Student: The target is a MADS-box domain-containing protein from Aspergillus, and the sequence may cover only one domain of it. Target sequence: MTTNQEKRQRKNERSRFKRRSDRLLEYGDEFGKLFDSKVYLLVQSQEGDLTIYNNRSENEWPPSQSEFPGPSEHRNPQNIGQGGRRPRSKFEKKKVQLLSYANEFAHQFSAKIYFAIQCRTGYTIIYNSSSSRRWPPSKKQVKSLVPFAKRRSPQDFDGSPDLPSGNQPTQLVGL
The starting design is a minibinder of 69 residues. Starting binder sequence: SEEEERETIREAREYLKSGELSDVNEGMEIIIDVKNPEVKRAIKRYLRKYVAKHPELKELYDYFMKRFG

Predicted starting complex, target first:
């Protein structure tokens, strides 16, 4: 492989990563809007670049570590297929879609994904793609990283472009 | 319509009967938008009886009722 071919491949990979990362955030934002849920989502690239999405203020969501209100479920790559029956409700279908997309994205790009969603029922859904001791960063650590992190909120998705439709499935292309 | 609400309640009851917390949450997400006062009273009566037999659900029930009640 020539040096020019290597540059082209890296550019294509970065573009694909950006496109897929933006879609993951769009799915999270959509979930929050459809179900009136508090959504906190972290994406760290293989290179360590951090993106933070939150549809609430930092004072409201997420809570400090170990203080999630109410009952919760904790999902990860090892258990994401467990307990699976076919989803029937709109909520369950969208929850499974978001979890599957996040998990596939984390694997495909060797990215670290964390999200914490408080449902309007009070139930909390937590997904973590990595068992690393340094992931996810604490709320204090994230605060110190804010000047260097890419921040996203619902305002970034007002009037957002439509997701690819028709013959293109919602799954990642080139998985 | 009344037929749509009846189907909604039946779907939610299937989730609630499981007893697993994630399924109970799914059932609660299905019924949280029910507006009919007679239907809401029936749901509240059902959930109260159900939670009495399942004290581990008390915290989720209390939070849910702040929104549903």
């Amino acid at each position: 492989m020539t040096t020019n071919q290597e540059k082209r491949q890296r550019k294509n990979e970065r573009s694909r990563f950006k496109r897929r990362s933006d879609r993951l955030l769009e799915y999270g934002d959509e979930f929050g809007k459809l179900f009136d849920s508090k959504v906190y989502l972290l994406v760290q690239s293989q290179e360590g670049d951090l993106t933070i999405y939150n549809n609430r203020s930092e004072n409201e969501w997420p809570p400090s570590q170990s203080e999630f209100p109410g009952p919760s479920e904790h999902r990860n790559p090892q258990n994401i297929g467990q307990g699976g029956r076919r989803p029937r409700s709109k909520f369950e279908k969208k929850k499974v879609q978001l979890l599957s997309y996040a998990n596939e994205f984390a694997h495909q790009f060797s990215a670290k994904i964390y999200f914490a969603i408080q449902c309007r029922t009070g139930y909390t859904i937590i997904y973590n793609s990595s068992s690393s001791r340094r992931w996810p960063p604490s709320k204090k650590q994230v605060k110190s990283l804010v000047p260097f992190a890419k921040r996203r909120s619902p305002q970034d998705f007002d009037g957002s472009p439509d997701l690819p439709s028709g013959n293109q499935p919602t799954q990642l292309v080139g998985l | 319509s009344e037929e749509e609400e009846r189907e909604t309640i039946r779907e939610a009851r299937e989730y609630l009967k499981s007893g697993e917390l994630s399924d109970v949450n799914e059932g609660m997400e299905i019924i949280i938008d029910v507006k009919n006062p007679e239907v809401k009273r029936a749901i509240k009566r059902y959930l109260r009886k159900y939670v009495a037999k399942h004290p581990e659900l008390k915290e989720l029930y209390d939070y849910f009722m702040k929104r549903f009640g």
What does the site on the target look like?

Tutor: It mixes greasy and charged surface. The target offers P71, F91 and Y123 for packing, the polar residues S89 and T121, and a cluster of positive charge from R85, R86, R88 and R120. In the starting design, helix 2 of the binder supplies most of the contacts, helix 4 adds several more, and helix 1 reaches over with Y15. Every structure and ranking here is a computer prediction, and none has been tested at the bench. The parent is the best design so far, and a variant replaces it only by ranking higher.

Student: Take E to L at position 14, in helix 1, together with N to D at position 25, in helix 2. How does that variant do?

Tutor: It ranks far lower, so the parent stays. In the parent, binder E14 has no steady contact with the target, while N25 hydrogen-bonds to target T121 and packs against target Y123. The variant has no confidently predicted pose, so there are no new contacts to read. Aspartate is about the size of asparagine but negatively charged, so a neutral polar group may suit this spot better. Because two substitutions came together, neither can be blamed alone.

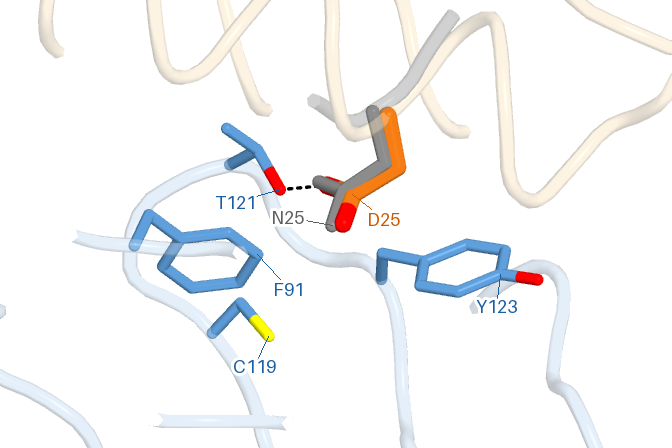
N to D at position 25, with the old side chain in gray, the new one in orange and target residues F91, C119, T121 and Y123 in blue. Only one of the repeated predictions is pictured each time, with dashes for its possible hydrogen bonds; a bond that most other predictions lack is treated as absent in the text.

Student: What about E to G at position 29, in helix 2, on its own?

Tutor: This variant ranks lower, and the parent is kept. Binder E29 forms a salt bridge with target R120 and packs against F91 and T121. Glycine has no side chain to do either job, which probably explains the drop. The model doesn't settle on a trustworthy pose here either, so the loss is inferred rather than seen.

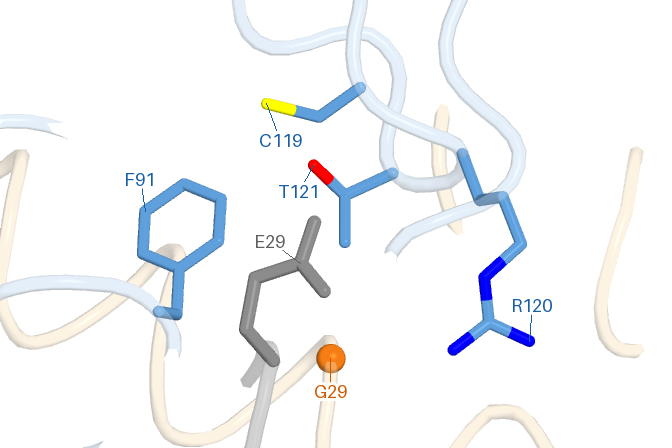
E to G at position 29, near target residues F91, C119, R120 and T121.

Student: And N to Y at position 25, again with nothing else changed?

Tutor: Far lower, and the parent is unchanged. This time the substitution stands alone, so the fall belongs to position 25. The parent's N25 bonds to target T121 and rests on Y123. Tyrosine can also form hydrogen bonds, but it is much larger, and its bulk is the likely problem. With the variant's pose uncertain, that can't be checked against contacts.

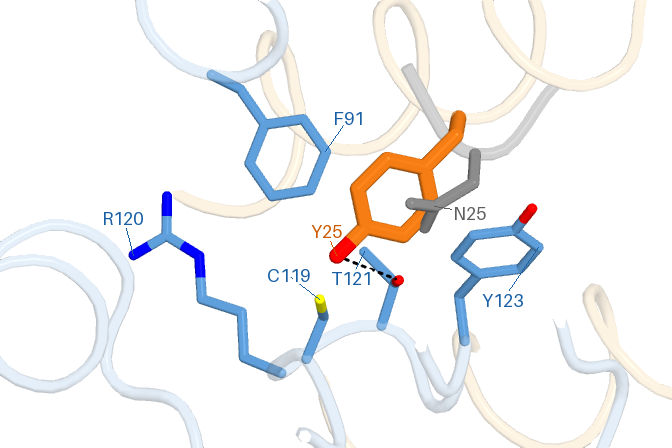
N to Y at position 25, near target residues F91, C119, R120, T121 and Y123.

Student: Suppose E to L at position 14 is paired with E to D at position 29. Aspartate keeps the negative charge.

Tutor: The variant ranks far lower all the same, and the parent stands. E29 in the parent pairs with target R120 while touching F91 and T121. Aspartate has the same charge on a shorter side chain, so reach may matter as well as charge. That remains tentative, since L14 came along and the variant's pose is not reliable.

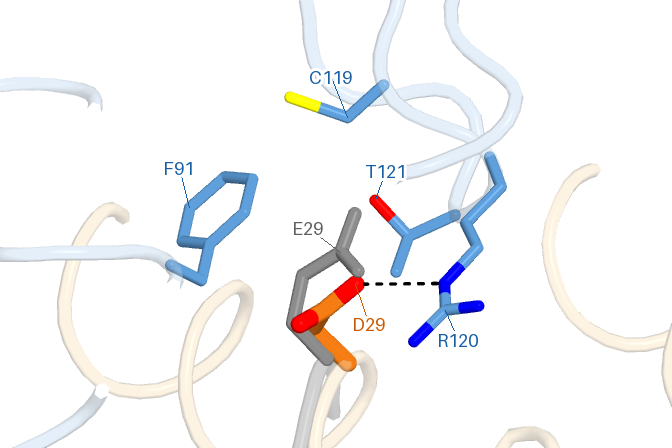
E to D at position 29, near target residues F91, C119, R120 and T121.

Student: Next, L to E at position 21 with E to S at position 29, both in helix 2.

Tutor: That pair ranks far lower, so neither substitution is carried forward. Binder L21 packs against target P71, a greasy contact that a charged glutamate suits poorly. Serine at 29 is short and uncharged, a weak substitute for the partner of R120. Either change could hurt, but the two can't be separated, and again no dependable pose is available.

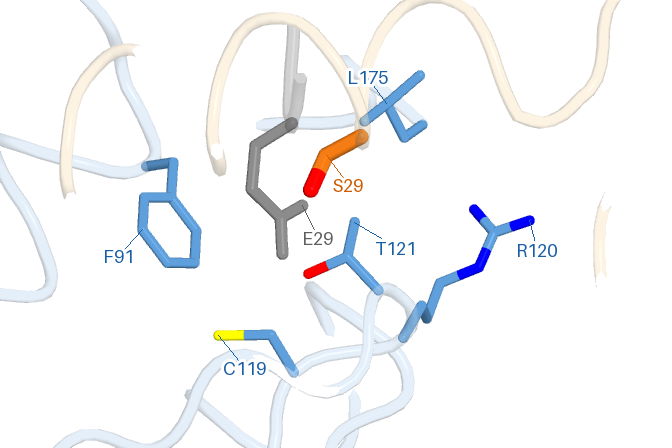
E to S at position 29, near target residues F91, C119, R120, T121 and L175.

Student: How about R to I at position 67, in helix 4?

Tutor: It ranks lower, and the parent remains. Binder R67 forms a salt bridge with target D36, though it also lies close to R120, which has the same charge. Isoleucine can't pair with D36, so losing that salt bridge is a reasonable explanation. The prediction is too unsure of the new pose to show what isoleucine touches.

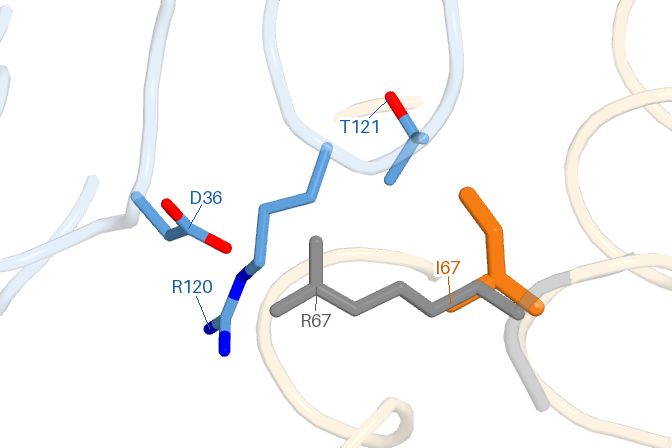
R to I at position 67, near target residues D36, R120 and T121.

Student: Now E to R at position 29, along with L to I at position 60 in helix 4.

Tutor: The variant ranks lower, and the parent is retained. Here the new contacts can be read. R29 still packs against target F91 but loses T121 and the salt bridge with R120; two positive charges would be expected to repel. I60 has no steady contact, whereas L60 packed against P71, T121 and Y123. Hydrogen bonds from binder Y15, S22 and E26 disappear too. The drop can't be assigned to one substitution.

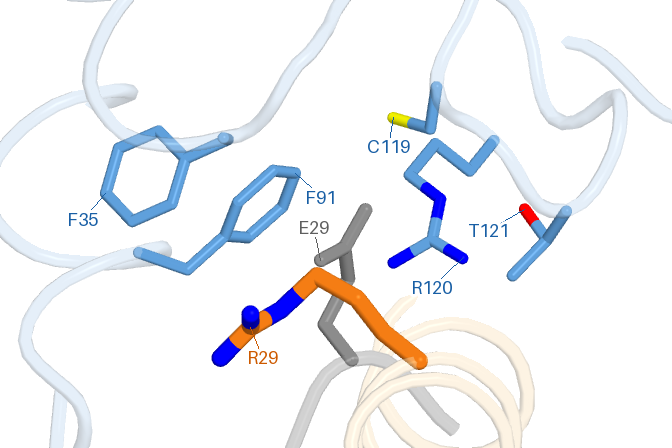
E to R at position 29, near target residues F35, F91, C119, R120 and T121.

Student: What does F to Y at position 68, in helix 4, do?

Tutor: It ranks higher, so Y68 joins the parent. Binder F68 had no steady contact with the target, while Y68 packs against target R120. The added hydroxyl makes the side chain more polar, which may suit a spot beside a charged arginine. Contacts elsewhere change as well: S22 now hydrogen-bonds to R85 and E92, and D23 forms a salt bridge with R88, while Y15 and E26 lose their bonds to E92. The gain therefore may not come from Y68's own contact.

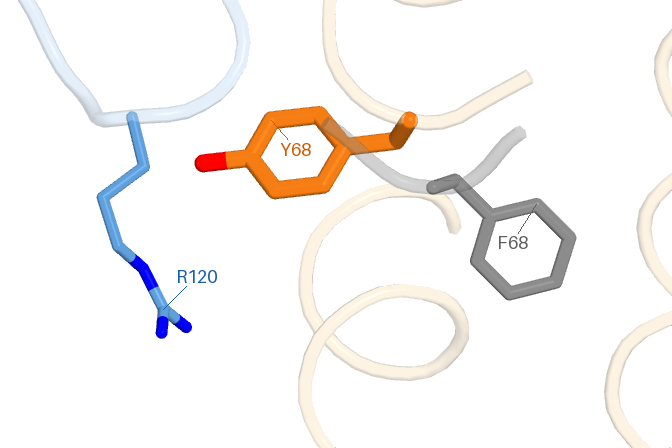
F to Y at position 68 beside target residue R120, with the old binder laid onto the new pose.

Student: On that parent, try R to E at position 41, in helix 3, with L to F at position 60.

Tutor: This variant ranks higher and becomes the parent, carrying both E41 and F60. Position 41 has no steady target contact before or after. At 60, leucine packed against target P71 and G122, while phenylalanine packs against P71, T121 and Y123. A broad, greasy aromatic ring plausibly suits that patch. The pose shifts too, and Y15 regains its hydrogen bond to E92, so the credit can't be given to F60 alone.

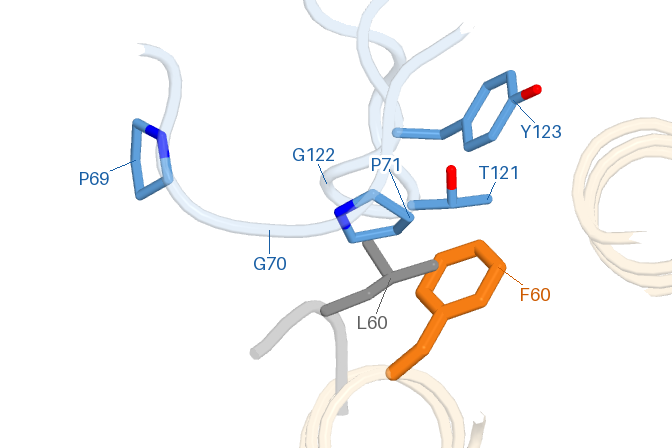
L to F at position 60, near target residues P69, G70, P71, T121, G122 and Y123.

Student: Then E to F at position 29, with F to Y at position 64 in helix 4.

Tutor: It ranks lower, and the parent stays. F29 makes plenty of contact, packing against target F91, C119, R120 and T121, but it can't form E29's salt bridge with R120. That suggests contact alone doesn't replace the charge. Meanwhile Y64 loses the packing on T121 that F64 had, and in a shifted pose Y15 lets go of E92. Several losses coincide, so the cause is shared or unknown.

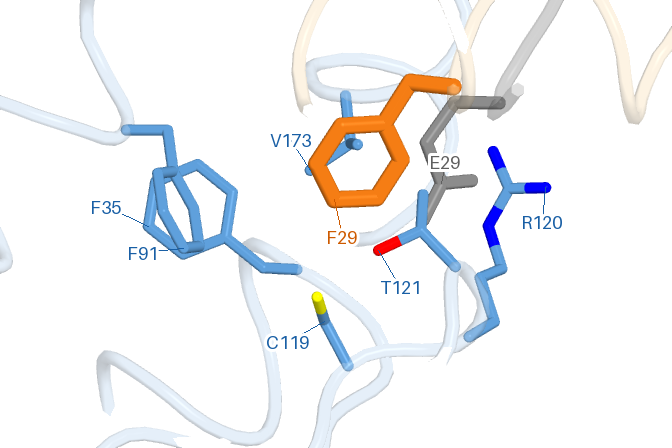
E to F at position 29, near target residues F35, F91, C119, R120, T121 and V173, with the old binder laid onto the new pose.

Student: Consider L to Y at position 21 together with I to S at position 30, both in helix 2.

Tutor: Far lower, with the parent unchanged. Y21 keeps L21's packing on target P71 and adds Y123, so its contacts don't account for the fall. At 30, isoleucine packed against target S89, and the smaller, polar serine only grazes it. Binder E26 also loses its hydrogen bond to the backbone of E92. The weakened packing at 30 is one possible reason, but the pair isn't separated.

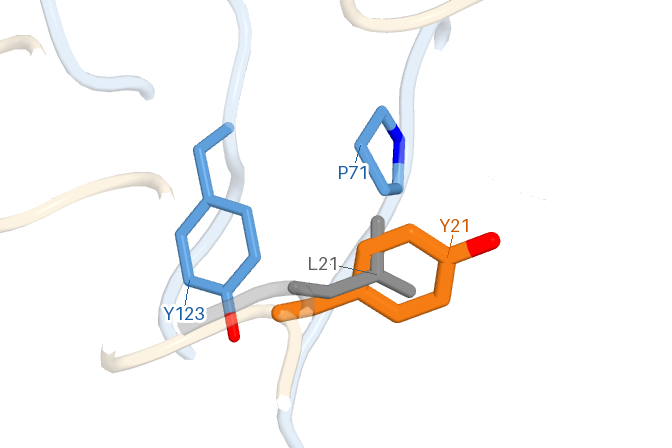
L to Y at position 21, near target residues P71 and Y123.

Student: What of Y to L at position 15, in helix 1, with E to K at position 38, in helix 3?

Tutor: The variant ranks higher, so L15 and K38 enter the parent. Y15 had hydrogen-bonded to target E92 and to the backbone of S89, and packed against both residues. L15 gives that up and packs against R88 instead. Binder E26 changes partners, leaving F91 and the backbone of E92 for S89. Position 38 has no steady contact either way. These contacts don't plainly explain the rise; E26's new bond to the S89 backbone may make up for some of what Y15 loses.

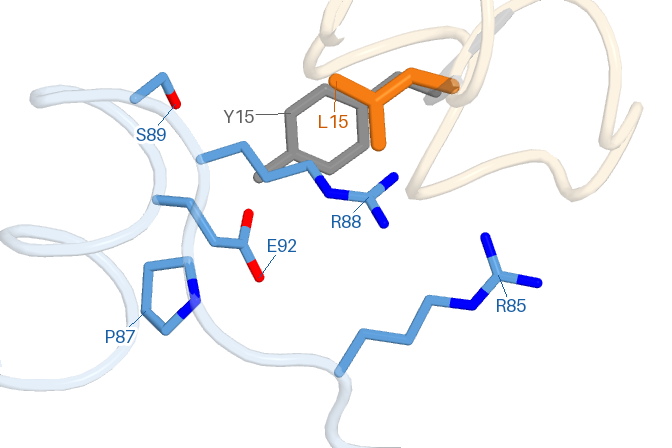
Y to L at position 15, near target residues R85, P87, R88, S89 and E92.

Student: Now two aromatic changes: N to F at position 25 and F to Y at position 60.

Tutor: Together they rank far lower, and the parent holds. F25 packs against target P71, T121 and Y123, yet it can't make N25's hydrogen bond to T121. Y60 keeps P71 but loses T121 and Y123. More packing at 25 evidently doesn't rescue the variant, and the missing hydrogen bond is a likely part of the reason. How much each substitution costs is unknown.

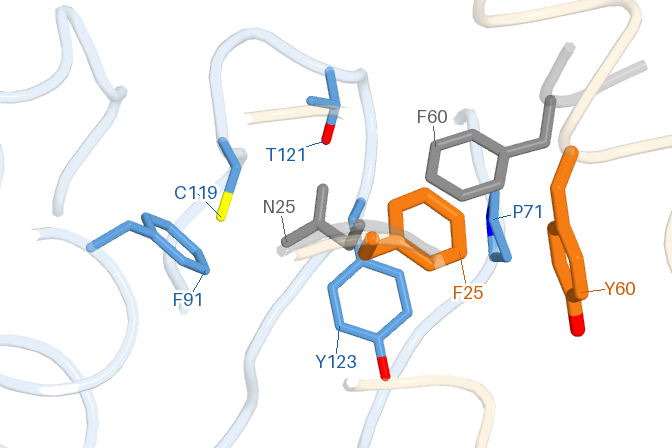
N to F at position 25 and F to Y at position 60, near target residues P71, F91, C119, T121 and Y123.

Student: And E to A at position 11, in helix 1, with N to K at position 25?

Tutor: That ranks far lower, and the parent is kept. Binder E11 forms a salt bridge with target R86 and packs against R88; alanine is too small and uncharged to replace it. Lysine at 25 is longer than asparagine and positively charged, so it probably fits poorly beside T121 and Y123. The variant's pose is uncertain, and the two effects remain tangled.

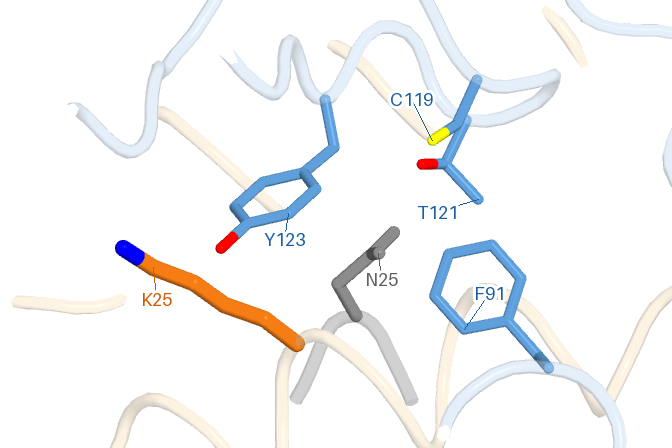
N to K at position 25, near target residues F91, C119, T121 and Y123.

Student: Try L to D at position 15 with L to V at position 21.

Tutor: It ranks lower, so the parent stays. D15 forms salt bridges with target R85 and R88, where L15 had packed against R88. V21 still touches P71 and Y123, as leucine did. On contacts alone, the drop is not explained. Valine is smaller and may fill the space less well, but that is only a guess. The new salt bridges, at least, aren't enough to lift this pair.

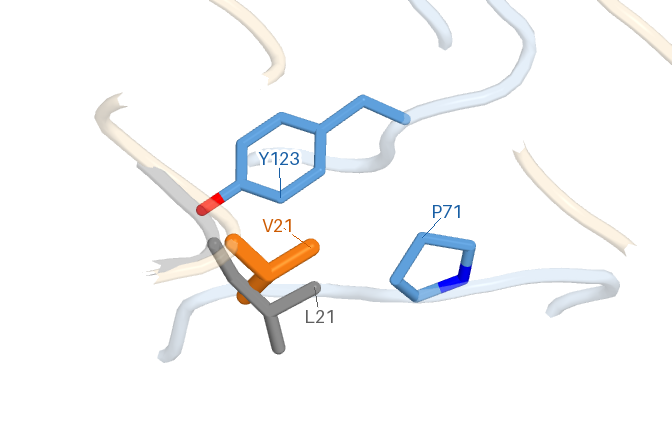
L to V at position 21, near target residues P71 and Y123.

Student: What about Y to W at position 68?

Tutor: Far lower, and the parent is unchanged. In this parent Y68 only grazes target R120, and W68 has no steady contact with the target at all. Binder L21 also loses its packing on P71. Tryptophan is bulkier and may fit badly, but so slight a contact doesn't explain so large a fall.

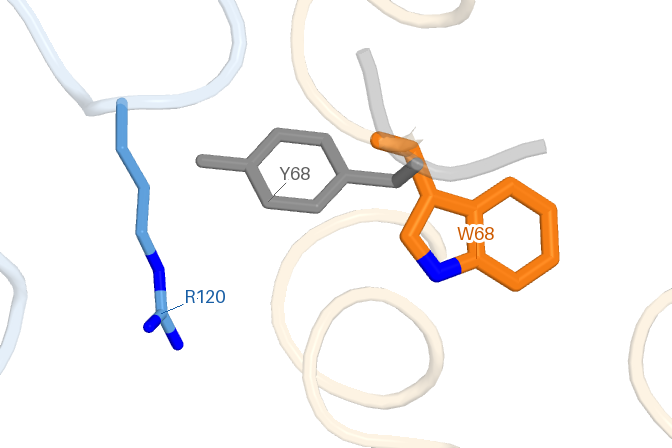
Y to W at position 68, near target residue R120.

Student: Which design is the best overall, then?

Tutor: The variant that brought in L15 and K38. Compared with the start, it carries Y to L at position 15, E to K at 38, R to E at 41, L to F at 60 and F to Y at 68. It ranks far higher than the starting design, and its interface is predicted with confidence. Final binder sequence: SEEEERETIREARELLKSGELSDVNEGMEIIIDVKNPKVKEAIKRYLRKYVAKHPELKEFYDYFMKRYG

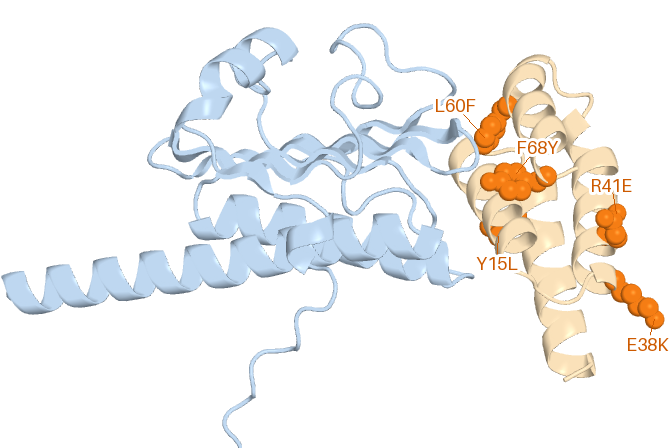
The whole final complex, with the target in pale blue, the binder in pale orange and the side chains that differ from the start as orange spheres.

Student: So what does this target want from a binder?

Tutor: The predictions favor a helix 2 that matches the site residue by residue. Position 25 wants asparagine, small, neutral and polar, beside target T121 and Y123. Tyrosine alone ranks far lower there, and aspartate, phenylalanine and lysine do so in pairs. Position 29 wants glutamate, with both the charge and the length to reach R120. Glycine alone ranks lower, and no paired replacement does better, whether short, greasy or positive.

Position 21 favors leucine against P71 and Y123, though its replacements were only tried in pairs. In helix 4, position 60 seems to favor phenylalanine, a greasy ring against P71, T121 and Y123, again with the doubt that comes from paired changes. Position 68 favors tyrosine over both phenylalanine and tryptophan, for reasons the contacts leave unclear. Arginine at 67 ranked above isoleucine in the starting design, but its link to D36 is not among the final contacts.

Around the arginines, negative side chains fit the charge: in the final design E11 pairs with R86, E14 with R88, D23 with R85, and E29 and D33 with R120. Still, more salt bridges don't guarantee a higher rank, as aspartate at 15 shows; leucine is the better-supported choice there. What to avoid is bulk or charge at 25, loss of the negative charge at 29, and the assumption that more contact always means a better predicted binder.